Designing an antibody against a DUF2087 domain-containing protein

The surface this antibody covers is a patch of helices and loops on a DUF2087 domain-containing protein from Spirochaetota, with charged, polar and hydrophobic side chains close together. All structures and binding outcomes here come from computer prediction, not from measurement.

Target sequence: MTFMENVENLKTIVNSDGIIIRWPKKKEEKRAVLEYLITKFEKGCKYSELEVNLIIKKWHSFGDHSLLRRELYDAFLMDRSPDCSEYWVHETE

Starting antibody Fv: VH: QVQLVQSGAEVKKPGASVKVSCKASGYTFDDHAIHWVRQAPGQGLEWMGTIYLTRGEANYAQKFQGRVSMTRDTSTSTVYMELSSLRYEDTAVYYCARDGGYDDSGNYLSSTGALAYWGQGTLVTVSS VL: QSVLTQPASVSGSPGQSITISCTGTSSDVLIFDFVSWYQQHPGKAPKLMIYEVSKRPSGVSSRFSGSKSGNTASLTISGLQAEDEADYYCFSDLVNDEYVFGGGTKLTVL

Folding the sequences together gives this model.
């Protein structure tokens, strides 16, 4: 699913400033939010947990970056080292 | 308009517990975390913890681990802070405050750390 | 002691400018993008004056401004007025999803 297709699913969840304003209940909407959020990270870069949290804090308004960080990992959009010292955008074919 | 209304003052004996309520209105309850902050007489503000309302999970200041519990009741838009094993030094005004989000005029404040809306405070007095 | 250090007191005369500092003393406070400032008059709940370092919420006078440099955030009040006499607190997130207030600064207007 492309970013443009996900924007149609998101128009009541991501405002005109690009801020995620709520965590939706529907699974498809959750996926679309996460696919939007992962675009804020650079592929090929390693991030500390602190750096991941900082980026997530800039792009949502409901104050739960820990939820969003976990959801990115669980959705296979972001990988992490076993000790959670490093995070990176999941790379697949 | 956003409003946080807290339960009334309480007098407790050492060793007891107290449970303070904070009823939220004027916004979507699940869209904001709630902080609990206390202030002992003549002292500064002290952060106690944050409850994240989407999932009802809380993160507590290390000082209060094991003595504090923060919960929510989504059906009444109310959060609770319970502090157990009370001591004289727990005498304080206890505040709830909404984290971040948007103000009443629709202006974006922040995702975190912008406590624009506070409850009126609840005085808890611990005395024998 | 708080990991955010503020001076215990500052003073100024009406019409002058003053600055209140808030310095992080631990690696836990390296995230200074989300520093906020609160004014508290006696017997009142705190009022948000500055968020995200330098942004003012609606209804806060432009006499209040915020900045940061390195591990120090600053609140500047220009054109001091008698009603500015209050306690001021900085507030920041920490690396472990905790939060902390600075110890507070009593501003006296002489």
């Amino acid at each position: 699913m492309t970013f443009m297709e996900n924007v149609e699913n998101l128009k009541t969840i991501v405002n005109s400033d690009g801020i995620i304003i709520r965590w939706p209940k529907k699974k498809e909407e959750k996926r679309a939010v996460l696919e939007y959020l992962i675009t804020k990270f650079e592929k090929g870069c390693k991030y500390s947990e602190l750096e991941v949290n900082l980026i997530i804090k800039k792009w949502h308004s409901f104050g739960d970056h820990s939820l969003l960080r976990r959801e990115l990992y669980d959705a296979f959009l972001m990988d992490r080292s076993p000790d959670c010292s490093e995070y990176w955008v999941h790379e697949t074919e | 308009q956003v409003q946080l209304v807290q339960s009334g003052a309480e007098v407790k004996k050492p060793g007891a517990s107290v449970k303070v309520s904070c009823k939220a209105s004027g916004y979507t309850f699940d869209d904001h975390a709630i902080h609990w902050v206390r202030q002992a007489p003549g002292q500064g503000l002290e952060w106690m913890g944050t409850i994240y309302l989407t999932r009802g999970e809380a993160n507590y200041a290390q000082k209060f681990q094991g003595r504090v519990s923060m919960t929510r009741d989504t059906s009444t838009s109310t959060v609770y802070m319970e502090l157990s094993s009370l001591r004289y030094e727990d005498t304080a005004v206890y505040y709830c405050a909404r984290d971040g989000g948007y103000d009443d005029s629709g202006n974006y404040l922040s995702s975190t750390g912008a406590l624009a809306y506070w409850g009126q405070g609840t005085l808890v007095t611990v005395s024998s | 002691q708080s990991v955010l250090t503020q001076p215990a007191s500052v003073s100024g005369s009406p019409g002058q400018s003053i600055t209140i500092s808030c310095t992080g003393t631990s690696s836990d406070v390296l995230i200074f993008d989300f520093v906020s400032w609160y004014q508290q008059h006696p017997g009142k709940a705190p009022k948000l004056m500055i968020y995200e370092v330098s942004k003012r919420p609606s209804g806060v006078s432009s006499r209040f401004s915020g900045s940061k440099s390195g591990n120090t955030a600053s609140l500047t009040i220009s054109g001091l007025q008698a009603e500015d006499e209050a306690d001021y607190y900085c507030f920041s997130d920490l690396v472990n999803d905790e939060y902390v207030f600075g110890g507070g600064t009593k501003l006296t207007v002489l």

Numbering runs sequentially along each chain. Residues marked heavy or light belong to the antibody, and all others to the target. Each trial is compared with the parent, the best design so far, and its substitutions are carried forward only if it ranks better.

Problem 1. What happens when heavy G101T, S110N and S111V are combined with light D33H?

Solution. A large loss is predicted, and the model cannot place the antibody reliably. In the parent, heavy Gly101 and Ser111 in CDR-H3 form backbone hydrogen bonds with Ser61 and Gly63, light Asp33 touches Leu54, and heavy Ser110 has no lasting contact. Branched side chains may disturb this close backbone fit, but no single substitution can be blamed.

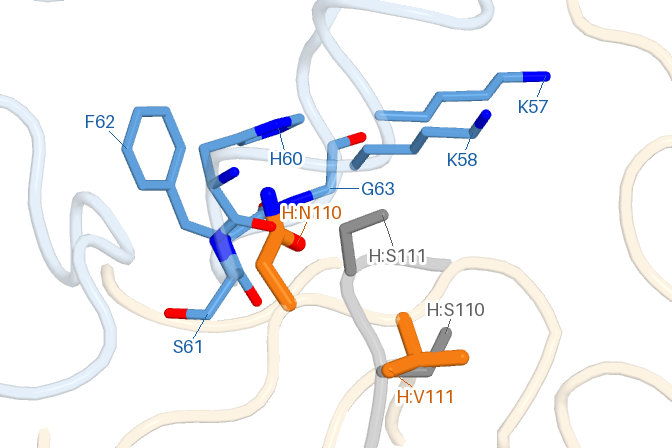
Heavy S111V and S110N, overlaid on the parent's pose near target Lys57, His60 and Ser61, with old side chains gray, new ones orange and target residues blue. Dashes in these pictures mark polar contacts in a single prediction; a bond that most other predictions lack is treated as absent in the text.

Problem 2. How does heavy D31N, in CDR-H1, fare alone?

Solution. It ranks worse. Asparagine rests against Arg22 just as aspartate does, so the contacts show no cause. Removing a negative charge beside an arginine may cost some attraction.

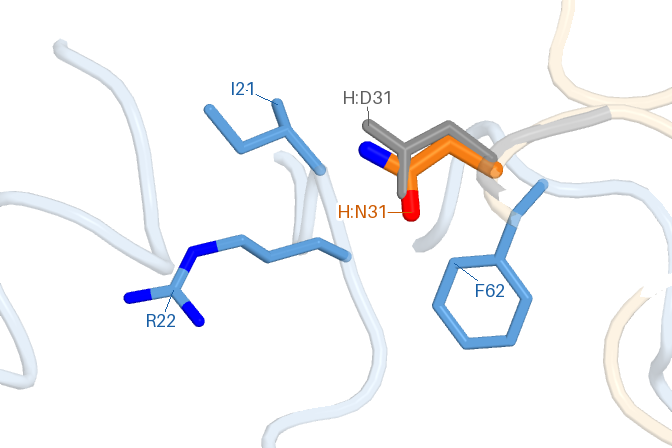
Heavy D31N with target Ile21, Arg22 and Phe62.

Problem 3. What does light F34E do in CDR-L1?

Solution. It is predicted to weaken binding. The phenylalanine lies against Leu54 and Lys57. With glutamate the antibody sits differently, and the new side chain touches His65 and hydrogen-bonds to Ser66, but also approaches the negative Asp64. Lost hydrophobic contact and charge repulsion could both contribute.

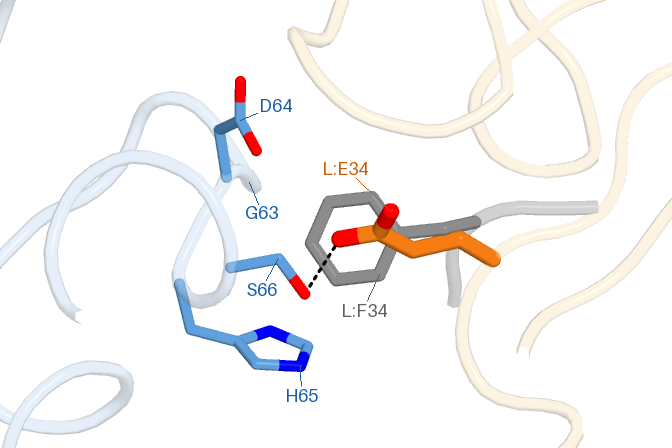
Light F34E with target Asp64, His65 and Ser66, the parent overlaid on the new pose.

Problem 4. What follows from heavy D31N together with light I31L, F34Y and E98K?

Solution. The variant ranks far worse, with no dependable binding geometry. The substitutions alter the partners of Arg22 (heavy Asp31), Leu50 (light Ile31), and Leu54 and Lys57 (light Phe34), while light Glu98 has no regular partner. Their separate effects cannot be read.

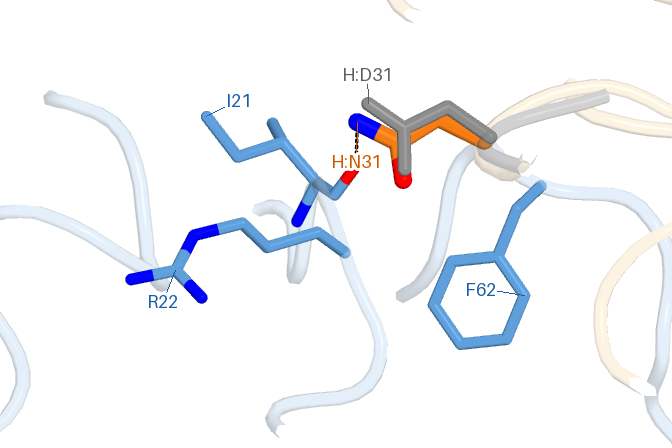
Heavy D31N near target Ile21, Arg22 and Phe62.

Problem 5. What is the effect of heavy G101Y?

Solution. It is predicted to destabilize the complex. Glycine's backbone bond to Ser61 disappears, and tyrosine finds no lasting contact. The hydrogen bonds from heavy Tyr102 to Asn15 and from heavy Ser111 to the Lys57 backbone go too, suggesting that CDR-H3 relies on glycine's small size or flexibility.

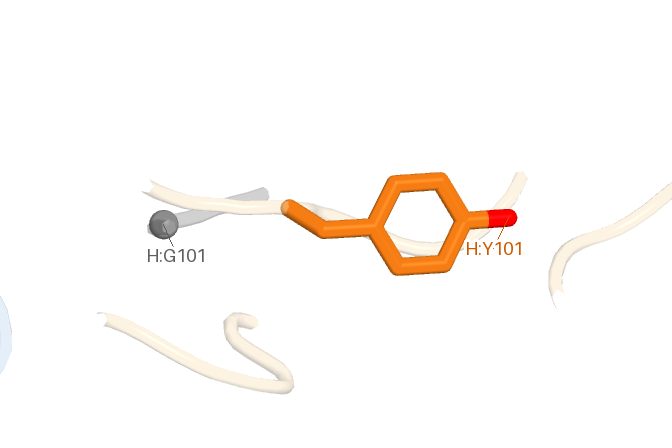
Heavy G101Y, the parent overlaid on the new pose, with no target residue near enough to draw.

Problem 6. What does heavy S111T do?

Solution. It gives a predicted gain and becomes the parent. Threonine keeps serine's hydrogen bond to the Lys57 backbone and its contact with His60. It trades the Ser61 contact and the Gly63 backbone bond for contacts with Ile19 and Lys58. The added methyl group probably improves the fit while the hydroxyl remains available for bonding.

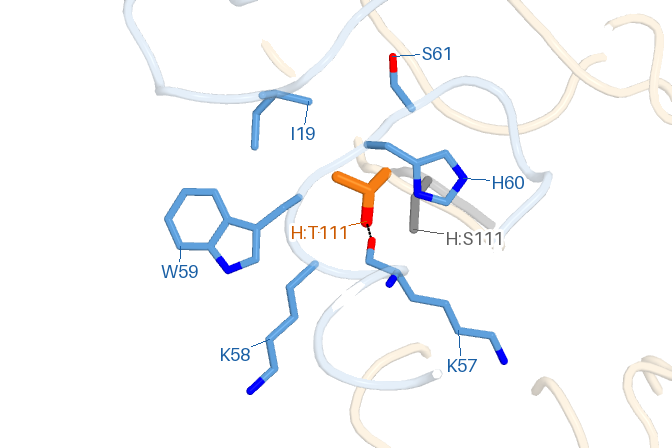
Heavy S111T with target Ile19, Lys57, Lys58 and His60.

Problem 7. How does heavy T112L, next along CDR-H3, fare?

Solution. It ranks worse. Leucine touches Lys57 as threonine does, but light Phe34 loses Lys57, light Asp97 no longer rests on His65, and heavy Thr111 shifts from Lys58 to Ser61. The larger side chain may displace its neighbors.

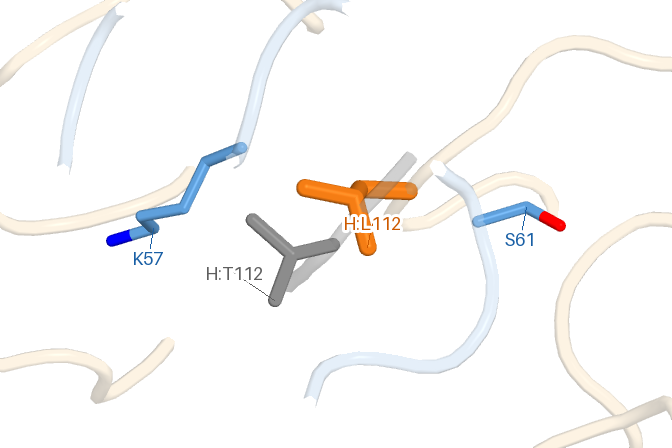
Heavy T112L with target Lys57 and Ser61.

Problem 8. What happens with heavy Y102F?

Solution. A loss is predicted. The ring still meets Ile21, but without the hydroxyl there is no hydrogen bond to Asn15. Heavy Thr111 also loses Ile19 and Lys58, so that bond may help hold the whole loop in place.

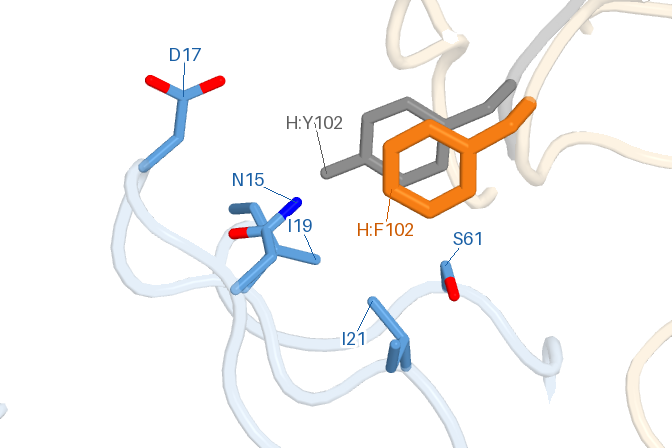
Heavy Y102F with target Asn15, Asp17 and Ile21.

Problem 9. What does heavy T112A do?

Solution. It is predicted to weaken binding. Alanine still reaches Lys57, and heavy Tyr108 gains Ser61, but heavy Thr111 lets go of Ile19 and Lys58. Since both a larger and a smaller side chain rank worse, threonine's shape or hydroxyl seems to support the loop.

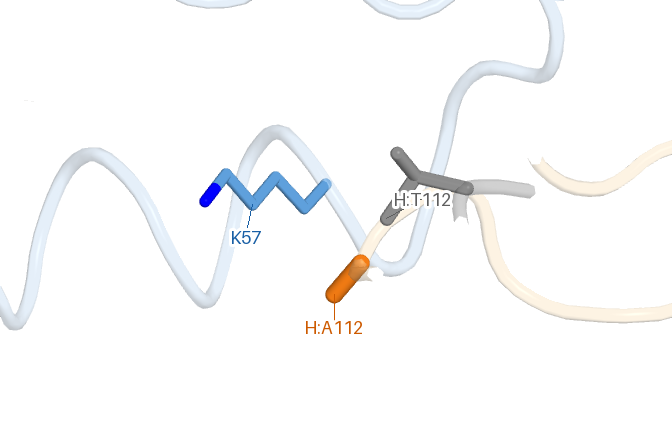
Heavy T112A with target Lys57.

Problem 10. What is the effect of heavy T111W?

Solution. It is predicted to destabilize the complex greatly. Tryptophan spreads over Lys57 and His60 through Gly63, bonding to the Gly63 backbone. However, threonine's bond to the Lys57 backbone and its contacts with Ile19 and Lys58 are gone. Broader contact apparently does not replace a small residue's close fit.

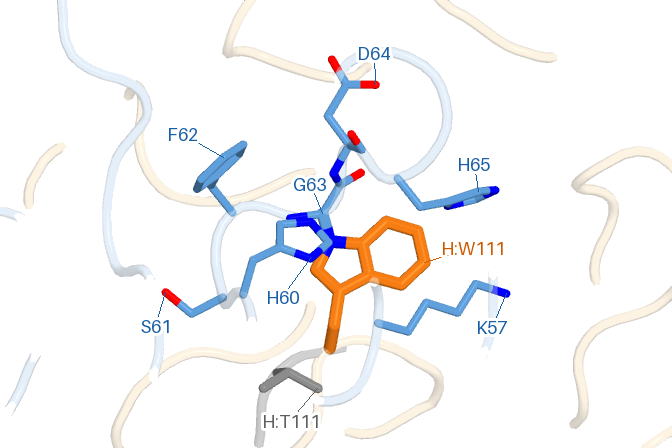
Heavy T111W with target Lys57, His60, Ser61, Phe62 and Gly63.

Problem 11. What follows from heavy Y102H and T111S with light F34Y and D93S?

Solution. The predicted loss is large. Heavy His102 keeps the Asn15 bond but loses Ile21, and heavy Ser111 bonds to the Lys57 and His60 backbones but loses Ile19 and Lys58. Light Tyr34 adds a bond to the Leu54 backbone. In CDR-L3, light Ser93 only grazes Lys57, where aspartate forms a salt bridge. Losing that charge pair plausibly matters, though only the return to heavy Ser111 is separately shown to rank worse.

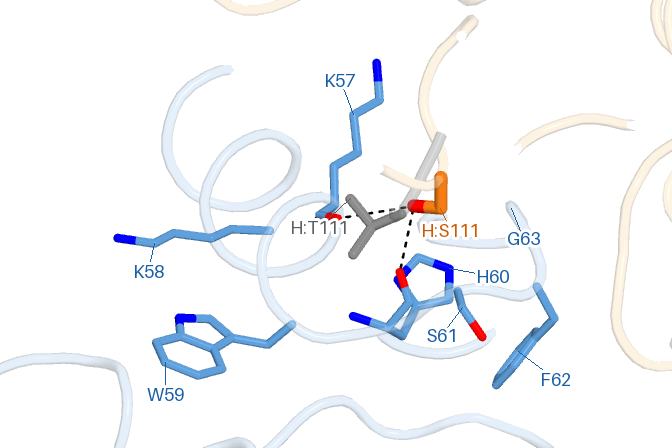
Heavy T111S with target Lys57, Lys58, His60 and Ser61.

Problem 12. How do heavy D31G, Y52S, R55H and Y102E fare together?

Solution. They rank far worse, and the antibody's placement becomes uncertain. In the parent's CDR-H2, heavy Tyr52 covers Gly63 and Asp64, while heavy Arg55 forms a salt bridge with Asp64 and touches Leu67. Shortening both, while also replacing the partners of Arg22 and Asn15, probably removes too much at once.

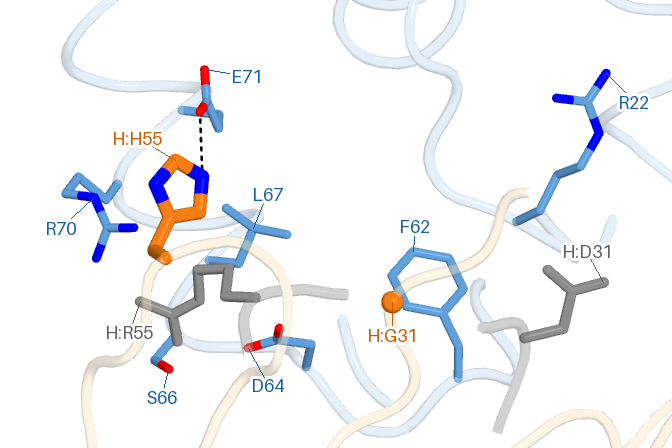
Heavy R55H and D31G with target Arg22, Asp64 and Leu67.

Problem 13. What happens with heavy H32T and S110Y plus light L30I and F34V?

Solution. Binding is predicted to weaken sharply, and no reliable arrangement emerges. Heavy His32, heavy Ser110 and light Leu30 only brush the target, whereas light Phe34 sits against Leu54 and Lys57. Losing its ring is a possible cause, but the trial does not isolate it.

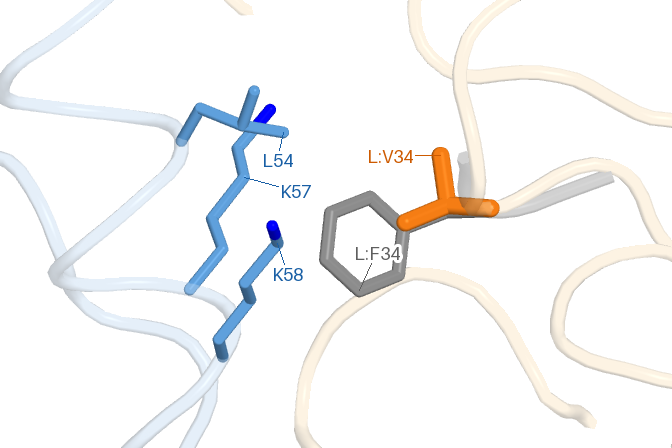
Light F34V, overlaid on the parent's pose near target Leu54, Lys57 and Lys58.

Problem 14. What does heavy T111D do?

Solution. It brings a large predicted loss, leaving the docking unresolved. Threonine donates a hydrogen bond to the Lys57 backbone and touches Ile19. Charged aspartate cannot donate that bond and is costly to bury, which may outweigh any attraction to the nearby lysines.

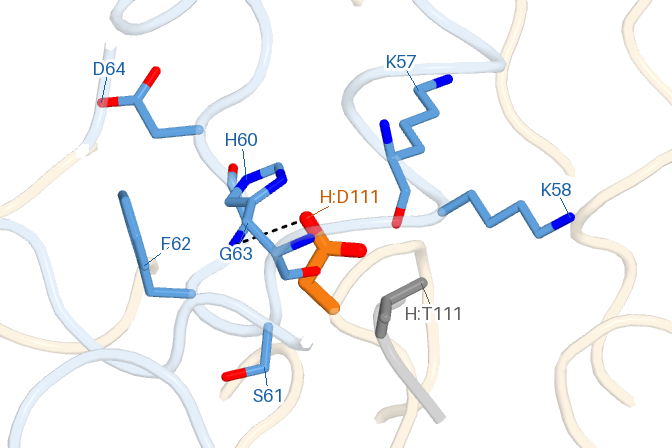
Heavy T111D with target Lys57, Lys58, His60 and Asp64.

Problem 15. What is the effect of heavy Y52R?

Solution. It is predicted to strengthen binding and becomes the parent. Arginine retains tyrosine's contacts with Gly63 and Asp64 and adds a hydrogen bond to the Gly63 backbone, although light Asp97 stops resting on His65. A long, positive hydrogen-bond donor appears well suited to this acidic spot.

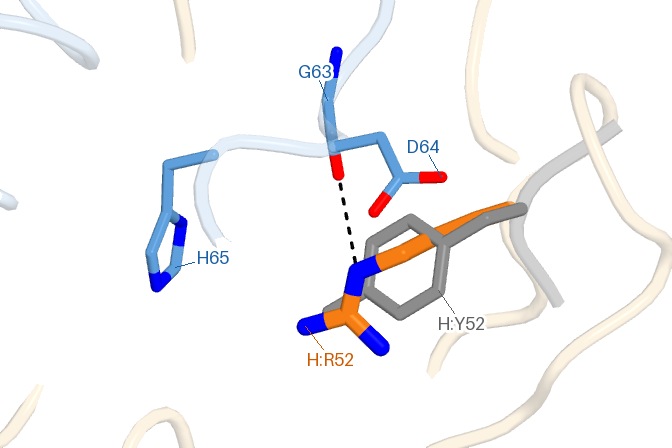
Heavy Y52R with target Gly63, Asp64 and His65.

Problem 16. What follows from heavy D31Y, R55A and T111D with light F34W?

Solution. The variant ranks far worse, and its position on the target is undetermined. Heavy T111D already gives a large predicted loss alone, and heavy R55A removes a salt bridge to Asp64. Little can be concluded about heavy Tyr31 or light Trp34, which replace partners of Arg22 and Lys57.

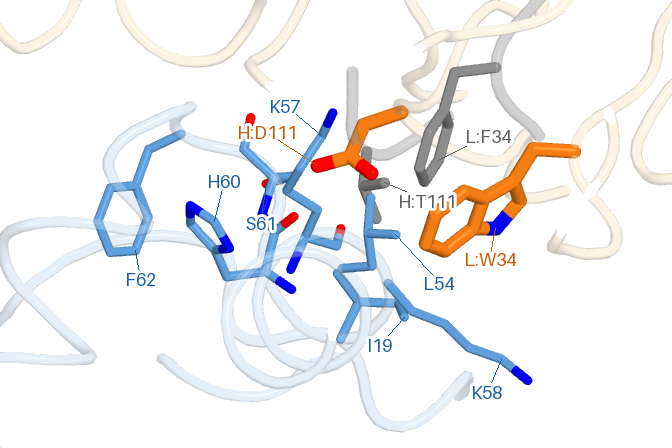
Heavy T111D and light F34W with target Ile19, Leu54, Lys57 and Lys58.

Problem 17. How does heavy D31N fare with light D33Y, V95L and E98K?

Solution. The combination is predicted to stabilize the complex and becomes the parent. Light Tyr33 reaches Leu54, where aspartate has no steady contact in the previous parent. Light Leu95 gives up valine's Leu50 contact for Leu54 and Lys57, and its backbone hydrogen-bonds to Asn53. Light Phe34 gains Leu54 and Lys58, while light Ile31 loses Leu54 and light Asp97 loses its His65 bond.

Heavy Asn31 only skims Arg22 and its surroundings, and light Lys98 stays clear of the target. Better hydrophobic cover around Leu54 is a reasonable explanation, but no substitution earns individual credit, and heavy D31N alone ranks worse in an earlier parent.

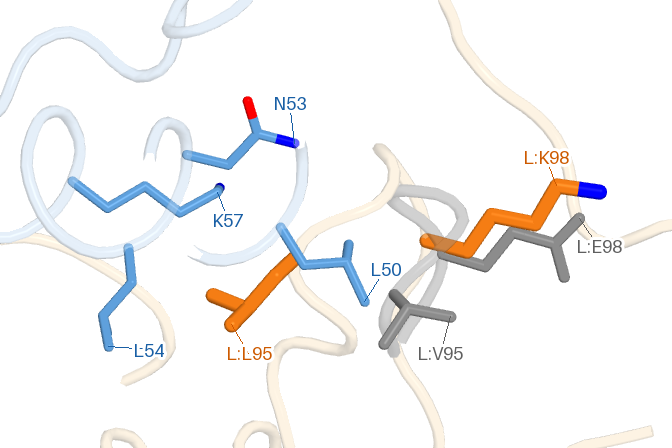
Light V95L and E98K with target Leu50, Asn53, Leu54 and Lys57, the previous parent overlaid on the new pose.

Problem 18. What does light L30F do?

Solution. It ranks about the same, so the parent stays. Leucine brushes Leu50, Glu51 and Leu54, while phenylalanine settles against Glu51. This contact at the edge of the interface seems to add little.

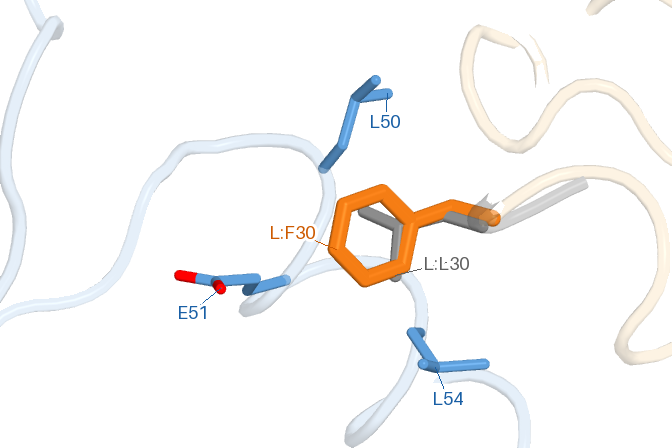
Light L30F with target Leu50, Glu51 and Leu54.

The best design comes from trial 17. It carries heavy D31N, Y52R and S111T with light D33Y, V95L and E98K, ranks far better than the start, and has a confidently predicted interface.

Final design: VH: QVQLVQSGAEVKKPGASVKVSCKASGYTFDNHAIHWVRQAPGQGLEWMGTIRLTRGEANYAQKFQGRVSMTRDTSTSTVYMELSSLRYEDTAVYYCARDGGYDDSGNYLSTTGALAYWGQGTLVTVSS VL: QSVLTQPASVSGSPGQSITISCTGTSSDVLIFYFVSWYQQHPGKAPKLMIYEVSKRPSGVSSRFSGSKSGNTASLTISGLQAEDEADYYCFSDLLNDKYVFGGGTKLTVL

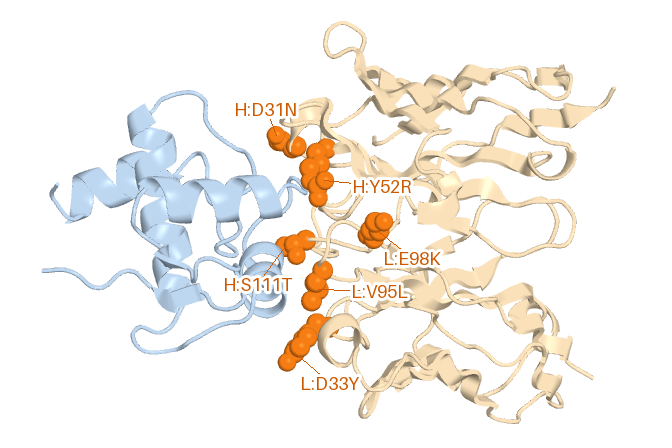
The final complex, with the target pale blue, the antibody pale orange and side chains that differ from the start as orange spheres.

The predictions favor positive side chains around Asp64, where heavy Arg52 and Arg55 both form salt bridges in the final model and heavy Thr54 adds a hydrogen bond. In CDR-H3 they favor a small, neutral threonine at heavy 111, bonded to the Lys57 backbone and touching Ile19. They also favor keeping heavy Gly101, Thr112 and Tyr102, the last bonding to Asn15 and Asp17.

Along the helix bearing Leu54 and Lys57, the favored design places aromatic or hydrophobic side chains at light 33, 34 and 95 and pairs light Asp93 with the lysine, though much of this evidence comes from combined substitutions. The predictions disfavor tryptophan or aspartate at heavy 111, bulk at heavy 101, leucine or alanine at heavy 112, removal of the heavy Tyr102 hydroxyl, and glutamate in place of light Phe34.